Designing an antibody Fv against a Streptomyces GntR regulator

How does an antibody hold a surface where small nonpolar patches lie among charged side chains? This site on a GntR family transcriptional regulator from Streptomyces mixes both across its helices and loops, so a binder has to cover exposed hydrocarbon while leaving polar groups either a partner or access to water. All structures and outcomes described here are computed predictions, plausible but untested by experiment.

Target sequence: MMEFDPTRPKWQQIADVVRHRIATGAYPPHHLVSEVQLEGEFGVTRTTVRKATAALREEGLIVTTPGMGSFVRESNERQGDD

Starting design: VH: EVQLQQSGAELVKPGASVKLSCKASGYSITIKPMYWVKQRPGQGPEWIGEIFALEGSIKFNEKFKSKATLTVDKSSSTAYIQLSSLTSEDSAVYYCSSLIFGTRYPKLFFYWGQGTTLTVSS VL: DVVMTQTPKFLLVSAGDRVTITCKASQSIYSRVAWYQQKPGQSPKLLIYYASRRHTGVPDRFTGSGYGTDFTFTISAVQAEDLAVYFCQQFGSPPFTFGGGTKLEIK

Binder residues carry H: for the heavy chain or L: for the light chain, and target residues have no prefix. Numbering is sequential along each chain and follows no antibody scheme.

At the start, CDR-H1 and CDR-H2 meet the target helix bearing D16, V17, H20 and R21. CDR-H3 reaches from A23 to E59 and L61, while the light chain touches T24, P28, P29, E74 and S75. Each trial edits the running best, initially the starting design, and is compared with it.

1. What does H:F52E do in CDR-H2? Predicted affinity decreases, and the starting design stays. The phenylalanine lies against V17 and H20, whereas the glutamate variant cannot be placed reliably. Its contacts are therefore unknown, but a carboxylate is probably a poor replacement for a ring covering valine and histidine.

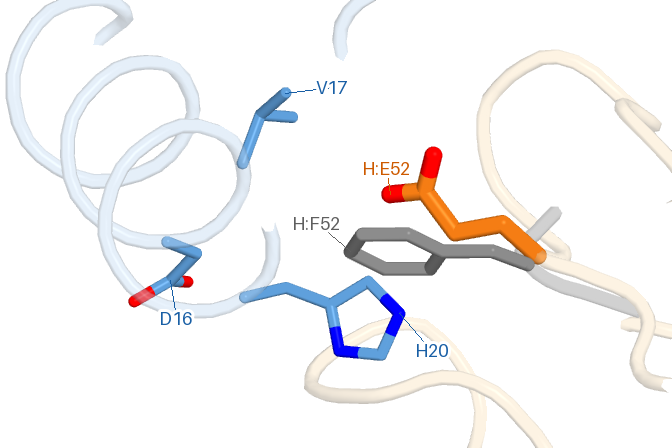
H:F52E laid onto the earlier pose near D16, V17 and H20, with the old side chain gray, the new one orange and target residues blue. Throughout, dashed lines are the polar contacts of just the one model drawn; the discussion ignores those that don't recur across predictions.

2. How do H:F101L in CDR-H3 and L:P94L in CDR-L3 fare together? The pair ranks higher and becomes the running best. H:L101 keeps the phenylalanine's contacts with R19, A23 and L61 and adds I22, while L:L94 rests on T24, which proline only grazed. Elsewhere, H:Y105 gains a hydrogen bond to the S75 backbone, and H:K32 is no longer near the like-charged R19. Closer nonpolar packing may explain the gain, though neither edit is tested alone.

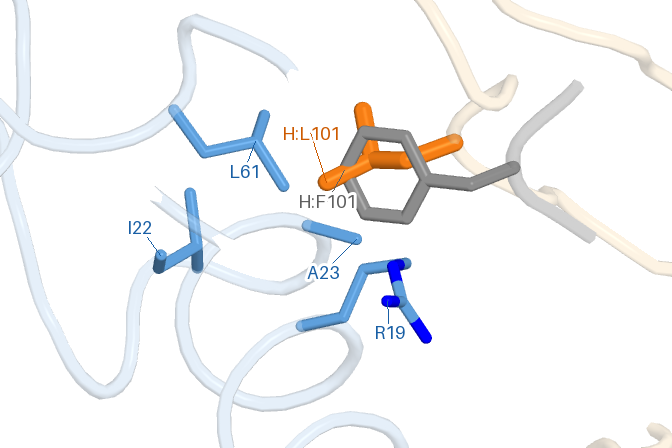
H:F101L beside R19, I22, A23 and L61.

3. What follows from H:E50P and H:F52D, both in CDR-H2? The design is predicted to bind far worse, and both edits are dropped. In the running best, H:E50 hydrogen-bonds to H20 while H:F52 covers H20 and V17. No dependable pose emerges for the variant. Proline cannot supply that bond and aspartate offers little nonpolar surface, so the grip on this helix plausibly fails.

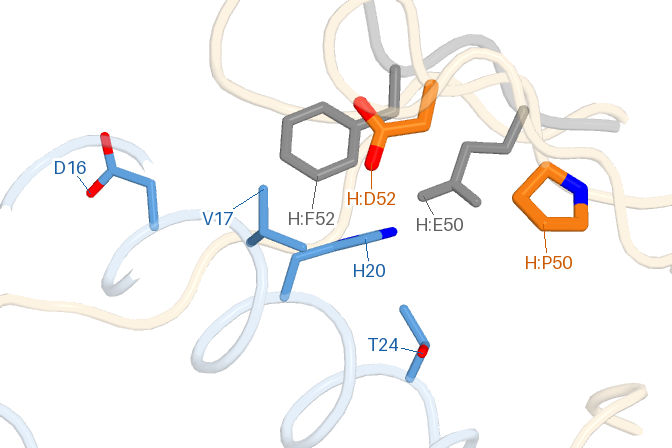
H:F52D and H:E50P with D16, V17, H20 and T24.

4. What happens with H:L101K and, in CDR-L1, L:S31G? The calculation disfavors them, leaving the running best unchanged. Lysine touches R19 and E59 but gives up the leucine's contacts with I22, A23 and L61, a patch that probably prefers an uncharged partner. Glycine loses the serine's hydrogen bond to S75, and the bond from H:Y105 to the S75 backbone also disappears. Either edit could be responsible.

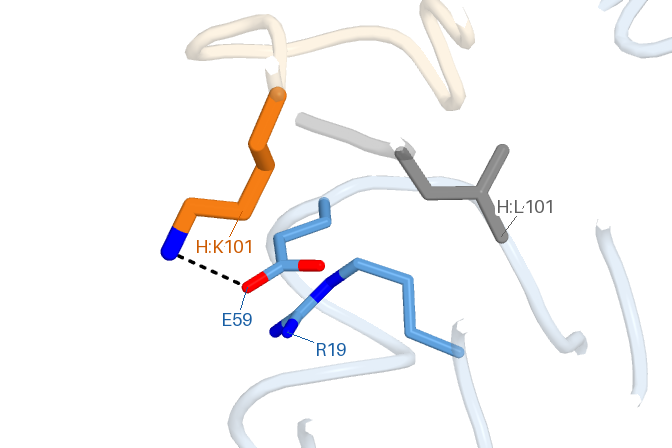
H:L101K near R19 and E59, with the old binder laid onto the new pose.

5. Where do the CDR-H3 edits H:T103K and H:Y105F lead? Predicted affinity increases, and both are carried forward. Phenylalanine lacks the tyrosine's hydrogen bond to the S75 backbone, but keeps the main-chain bond to E59 and the packing against G60, L61, R73 and S75, now adding E74. The hydroxyl thus seems dispensable. Lysine, like threonine, only brushes E59, although their opposite charges might help. The contributions of the edits cannot be separated.

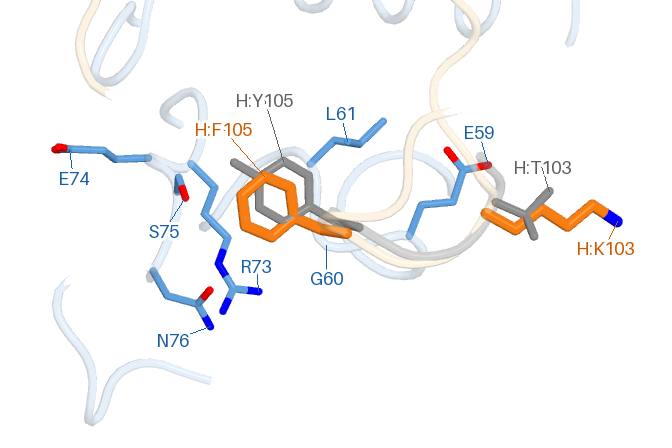
H:Y105F and H:T103K among E59, G60, L61, R73, E74 and S75.

6. What is the effect of H:I31W and L:Y30E, in the first CDR of each chain? The variant ranks far lower and is set aside. Tryptophan retains the R8 contact and reaches D5, and glutamate still meets P29. However, the binder shifts. Framework H:K74 gains a salt bridge to E3 and L:R32 settles against A23 and T24, while packing is lost between H:E50 and H20, H:L54 and M2, and H:L101 and I22. The new contacts apparently fail to repay that disturbance.

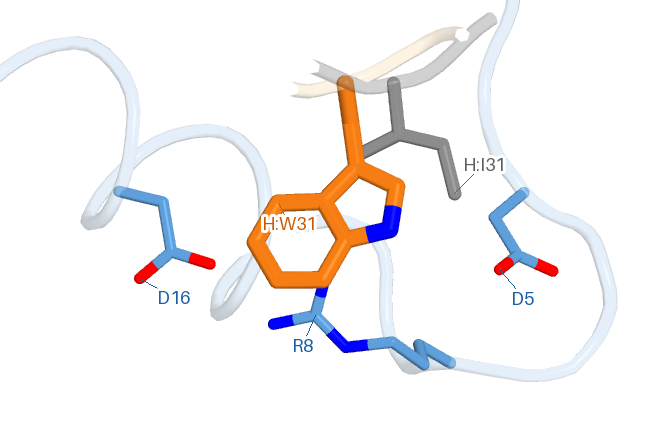
H:I31W near D5, R8 and D16, with the old binder laid onto the new pose.

7. How does the design respond to H:L99V and H:K103N in CDR-H3? Predicted affinity decreases sharply, so neither is kept. The old residues only skim A23 and E59, respectively; valine skims H20, and asparagine has no lasting partner. The pose moves, bringing H:E55 against R21 but costing H:E50 its hydrogen bond and packing with H20, and H:I31 its contact with R8. One or both edited residues may help position the binder despite touching the target so lightly.

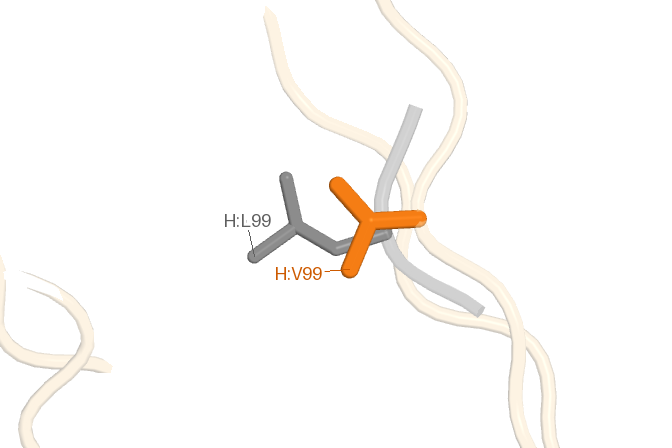
H:L99V with the old binder laid onto the new pose and no target residue close enough to draw.

8. What comes of H:P33F in CDR-H1 with L:R32L in CDR-L1? This pair is inferior by the score and is discarded. Phenylalanine lies against H20 as proline did, though nearby H:I31 loses R8. Leucine cannot reproduce the arginine's hydrogen bond to the I22 backbone and makes only glancing contact with P29 and S75. The missing donor is a likely cost, but extra bulk at H:33 may also matter.

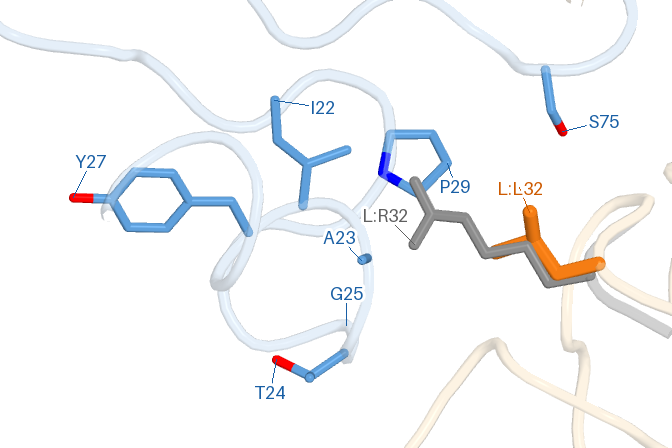
L:R32L with I22, A23, T24, P29 and S75.

9. What about H:L101Y together with L:Y50H in CDR-L2? The calculation strongly disfavors them, and the running best stands. H:Y101 hydrogen-bonds to H20 and retains A23, but leaves R19, I22 and L61. At L:50, contact moves from S75 to E77. H:F105 gains I22 yet loses its main-chain bond to E59, and the packing of H:E50 on H20 and H:F52 on V17 is lost. The larger, hydroxyl-bearing residue at H:101 may unsettle its neighbors, although the light-chain edit could share the blame.

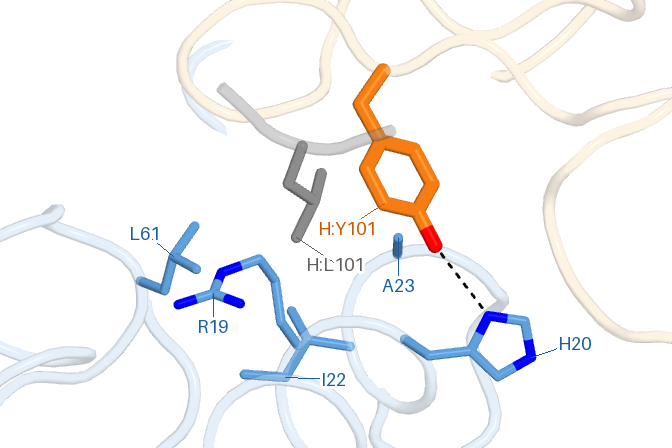
H:L101Y beside R19, H20, I22, A23 and L61.

10. How do the framework edit L:Y49M and the CDR-L2 edit L:R53L turn out? The variant is predicted to bind worse and is not retained. Neither residue at L:49 touches the target consistently, and leucine at L:53 loses only faint contacts with S75 and E77. Removing a positive charge near the target's acidic tail might matter, but the contacts do not really explain the result.

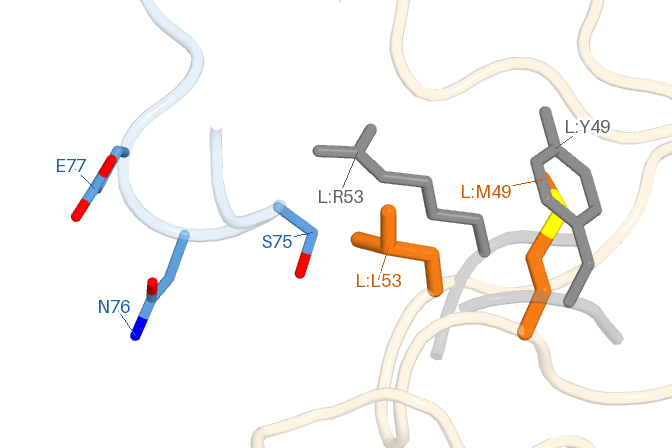
L:R53L and L:Y49M near S75, N76 and E77.

11. What does H:P33G do on its own? It is superior by the score and joins the running best. Glycine only grazes H20, where proline made firmer contact. H:I31 also loses R8, H:E55 loses V17, and H:K32 comes near the like-charged R19. These changes do not account for the gain; perhaps a freer backbone lets CDR-H1 sit with less strain.

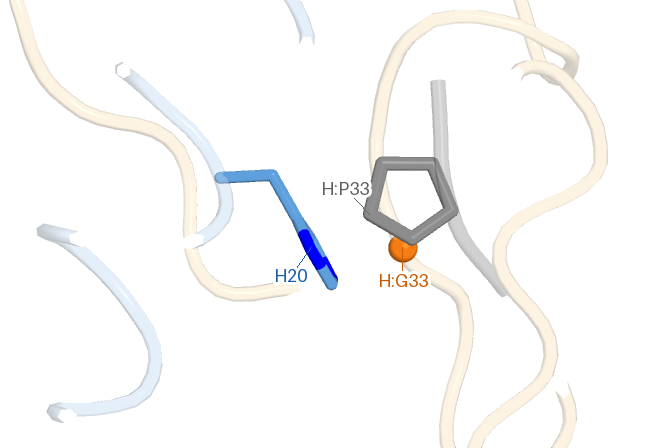
H:P33G next to H20.

12. What results from H:R104Y in CDR-H3 and L:F91Y in CDR-L3? The design ranks about the same, so the running best is kept. Tyrosine at H:104 rests against E58 and E59, replacing the arginine's light contacts with E59, G80 and D81, while H:F105 loses E74. Either ring at L:91 scarcely reaches A23 and T24. Small gains and losses may cancel.

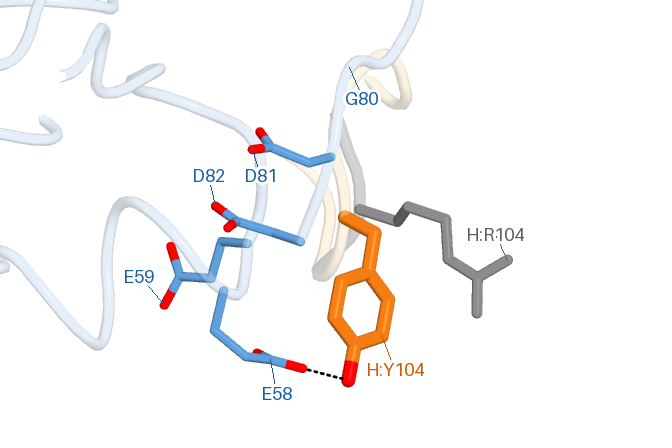
H:R104Y with E58, E59, G80, D81 and D82.

13. How do H:E55K and L:R53H, in the second CDR of each chain, affect the design? Predicted affinity decreases greatly, and both are rejected. In the running best, H:E55 forms a salt bridge with R21 despite lying near E41, and L:R53 now hydrogen-bonds to the S75 backbone and touches Q79. The variant's placement is too uncertain to assign contacts. Lysine could suit E41 but would be expected to repel R21, and histidine may be too short to replace arginine.

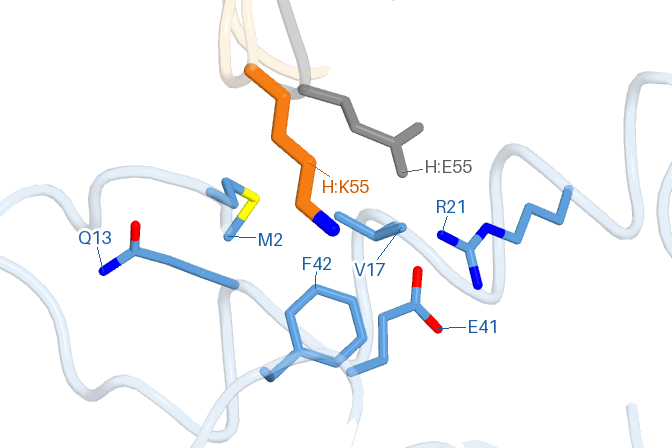
H:E55K laid onto the earlier pose, near V17, R21, E41 and F42.

14. Where does the design stand with H:E50N and H:F52H? It ranks far lower, and neither edit survives. Asparagine loses the glutamate's hydrogen bond and hardly reaches H20. Histidine at H:52 still meets H20 but leaves V17, and H:L54 loses D16. A shorter side chain at H:50 and a smaller, more polar ring at H:52 seem unable to hold this helix as the original pair does.

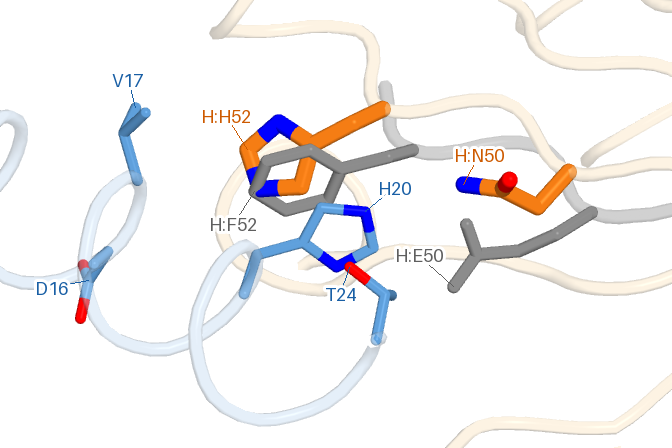
H:F52H and H:E50N with D16, V17, H20 and T24.

15. What is the result of H:P106S in CDR-H3? The variant is predicted to bind worse, so proline stays. Neither residue has a persistent target contact, leaving no direct explanation at the interface. Proline restricts the backbone and may steady the loop that presents the adjacent H:F105.

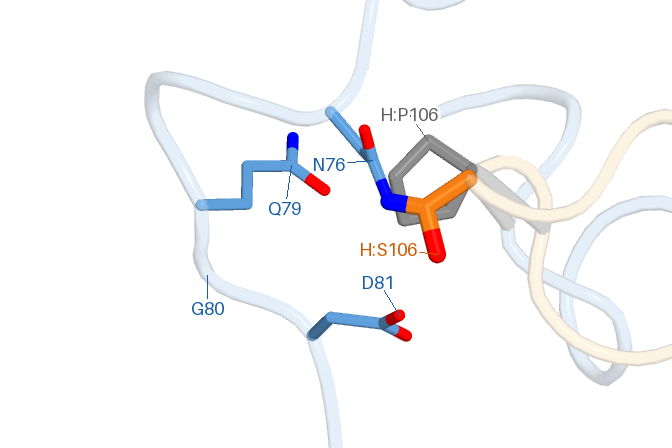
H:P106S with N76, Q79, G80 and D81.

16. What do H:S28D in CDR-H1 and H:F109N in CDR-H3 bring about? The calculation favors the pair, which becomes the running best. Neither position contacts the target steadily before or after, and the only change elsewhere is that H:L101 loses R19. The contacts leave this gain unexplained. An effect on loop shape or overall charge is possible, from either edit.

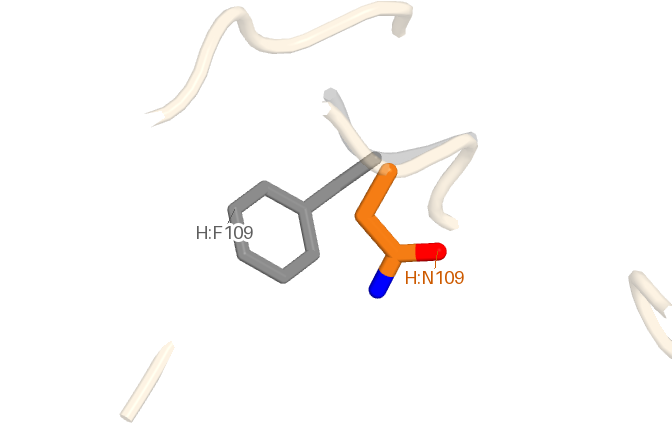
H:F109N, with no target residue close enough to draw.

The overall best design carries H:S28D, H:P33G, H:F101L, H:T103K, H:Y105F, H:F109N and L:P94L. It ranks far higher than the start, and its interface is predicted with confidence.

Final design: VH: EVQLQQSGAELVKPGASVKLSCKASGYDITIKGMYWVKQRPGQGPEWIGEIFALEGSIKFNEKFKSKATLTVDKSSSTAYIQLSSLTSEDSAVYYCSSLILGKRFPKLNFYWGQGTTLTVSS VL: DVVMTQTPKFLLVSAGDRVTITCKASQSIYSRVAWYQQKPGQSPKLLIYYASRRHTGVPDRFTGSGYGTDFTFTISAVQAEDLAVYFCQQFGSLPFTFGGGTKLEIK

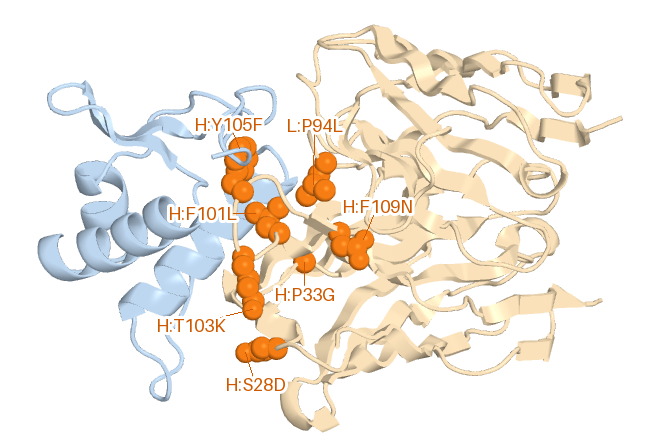
The whole final complex, with the target pale blue, the binder pale orange and side chains that differ from the start as orange spheres.

What, then, does this target want from a binder? Along the helix from V17 to R21, the predictions favor a hydrogen-bonding glutamate at H:50 for H20, a nonpolar ring at H:52 over V17 and H20, and an acidic H:55 facing R21, with H:L54 packed alongside. In CDR-H3, they favor a medium-sized nonpolar residue at H:101 against A23 and L61, and an aromatic H:105 that covers G60, L61 and R73 while its backbone bonds to E59. The favored light chain puts nonpolar L:94 and L:96 on T24, with hydrogen bonds from L:S31 to S75 and from L:R32 to the I22 and A23 backbone. Many of these preferences rest on paired edits and are less certain individually.

The predictions disfavor designs with charged or polar replacements at H:52, lysine or tyrosine at H:101, a reversed charge at H:55, or no hydrogen bond from H:50 to H20. They also favor glycine over proline at H:33 but proline over serine at H:106, so positions with little target contact deserve attention too, probably for how they shape the loops.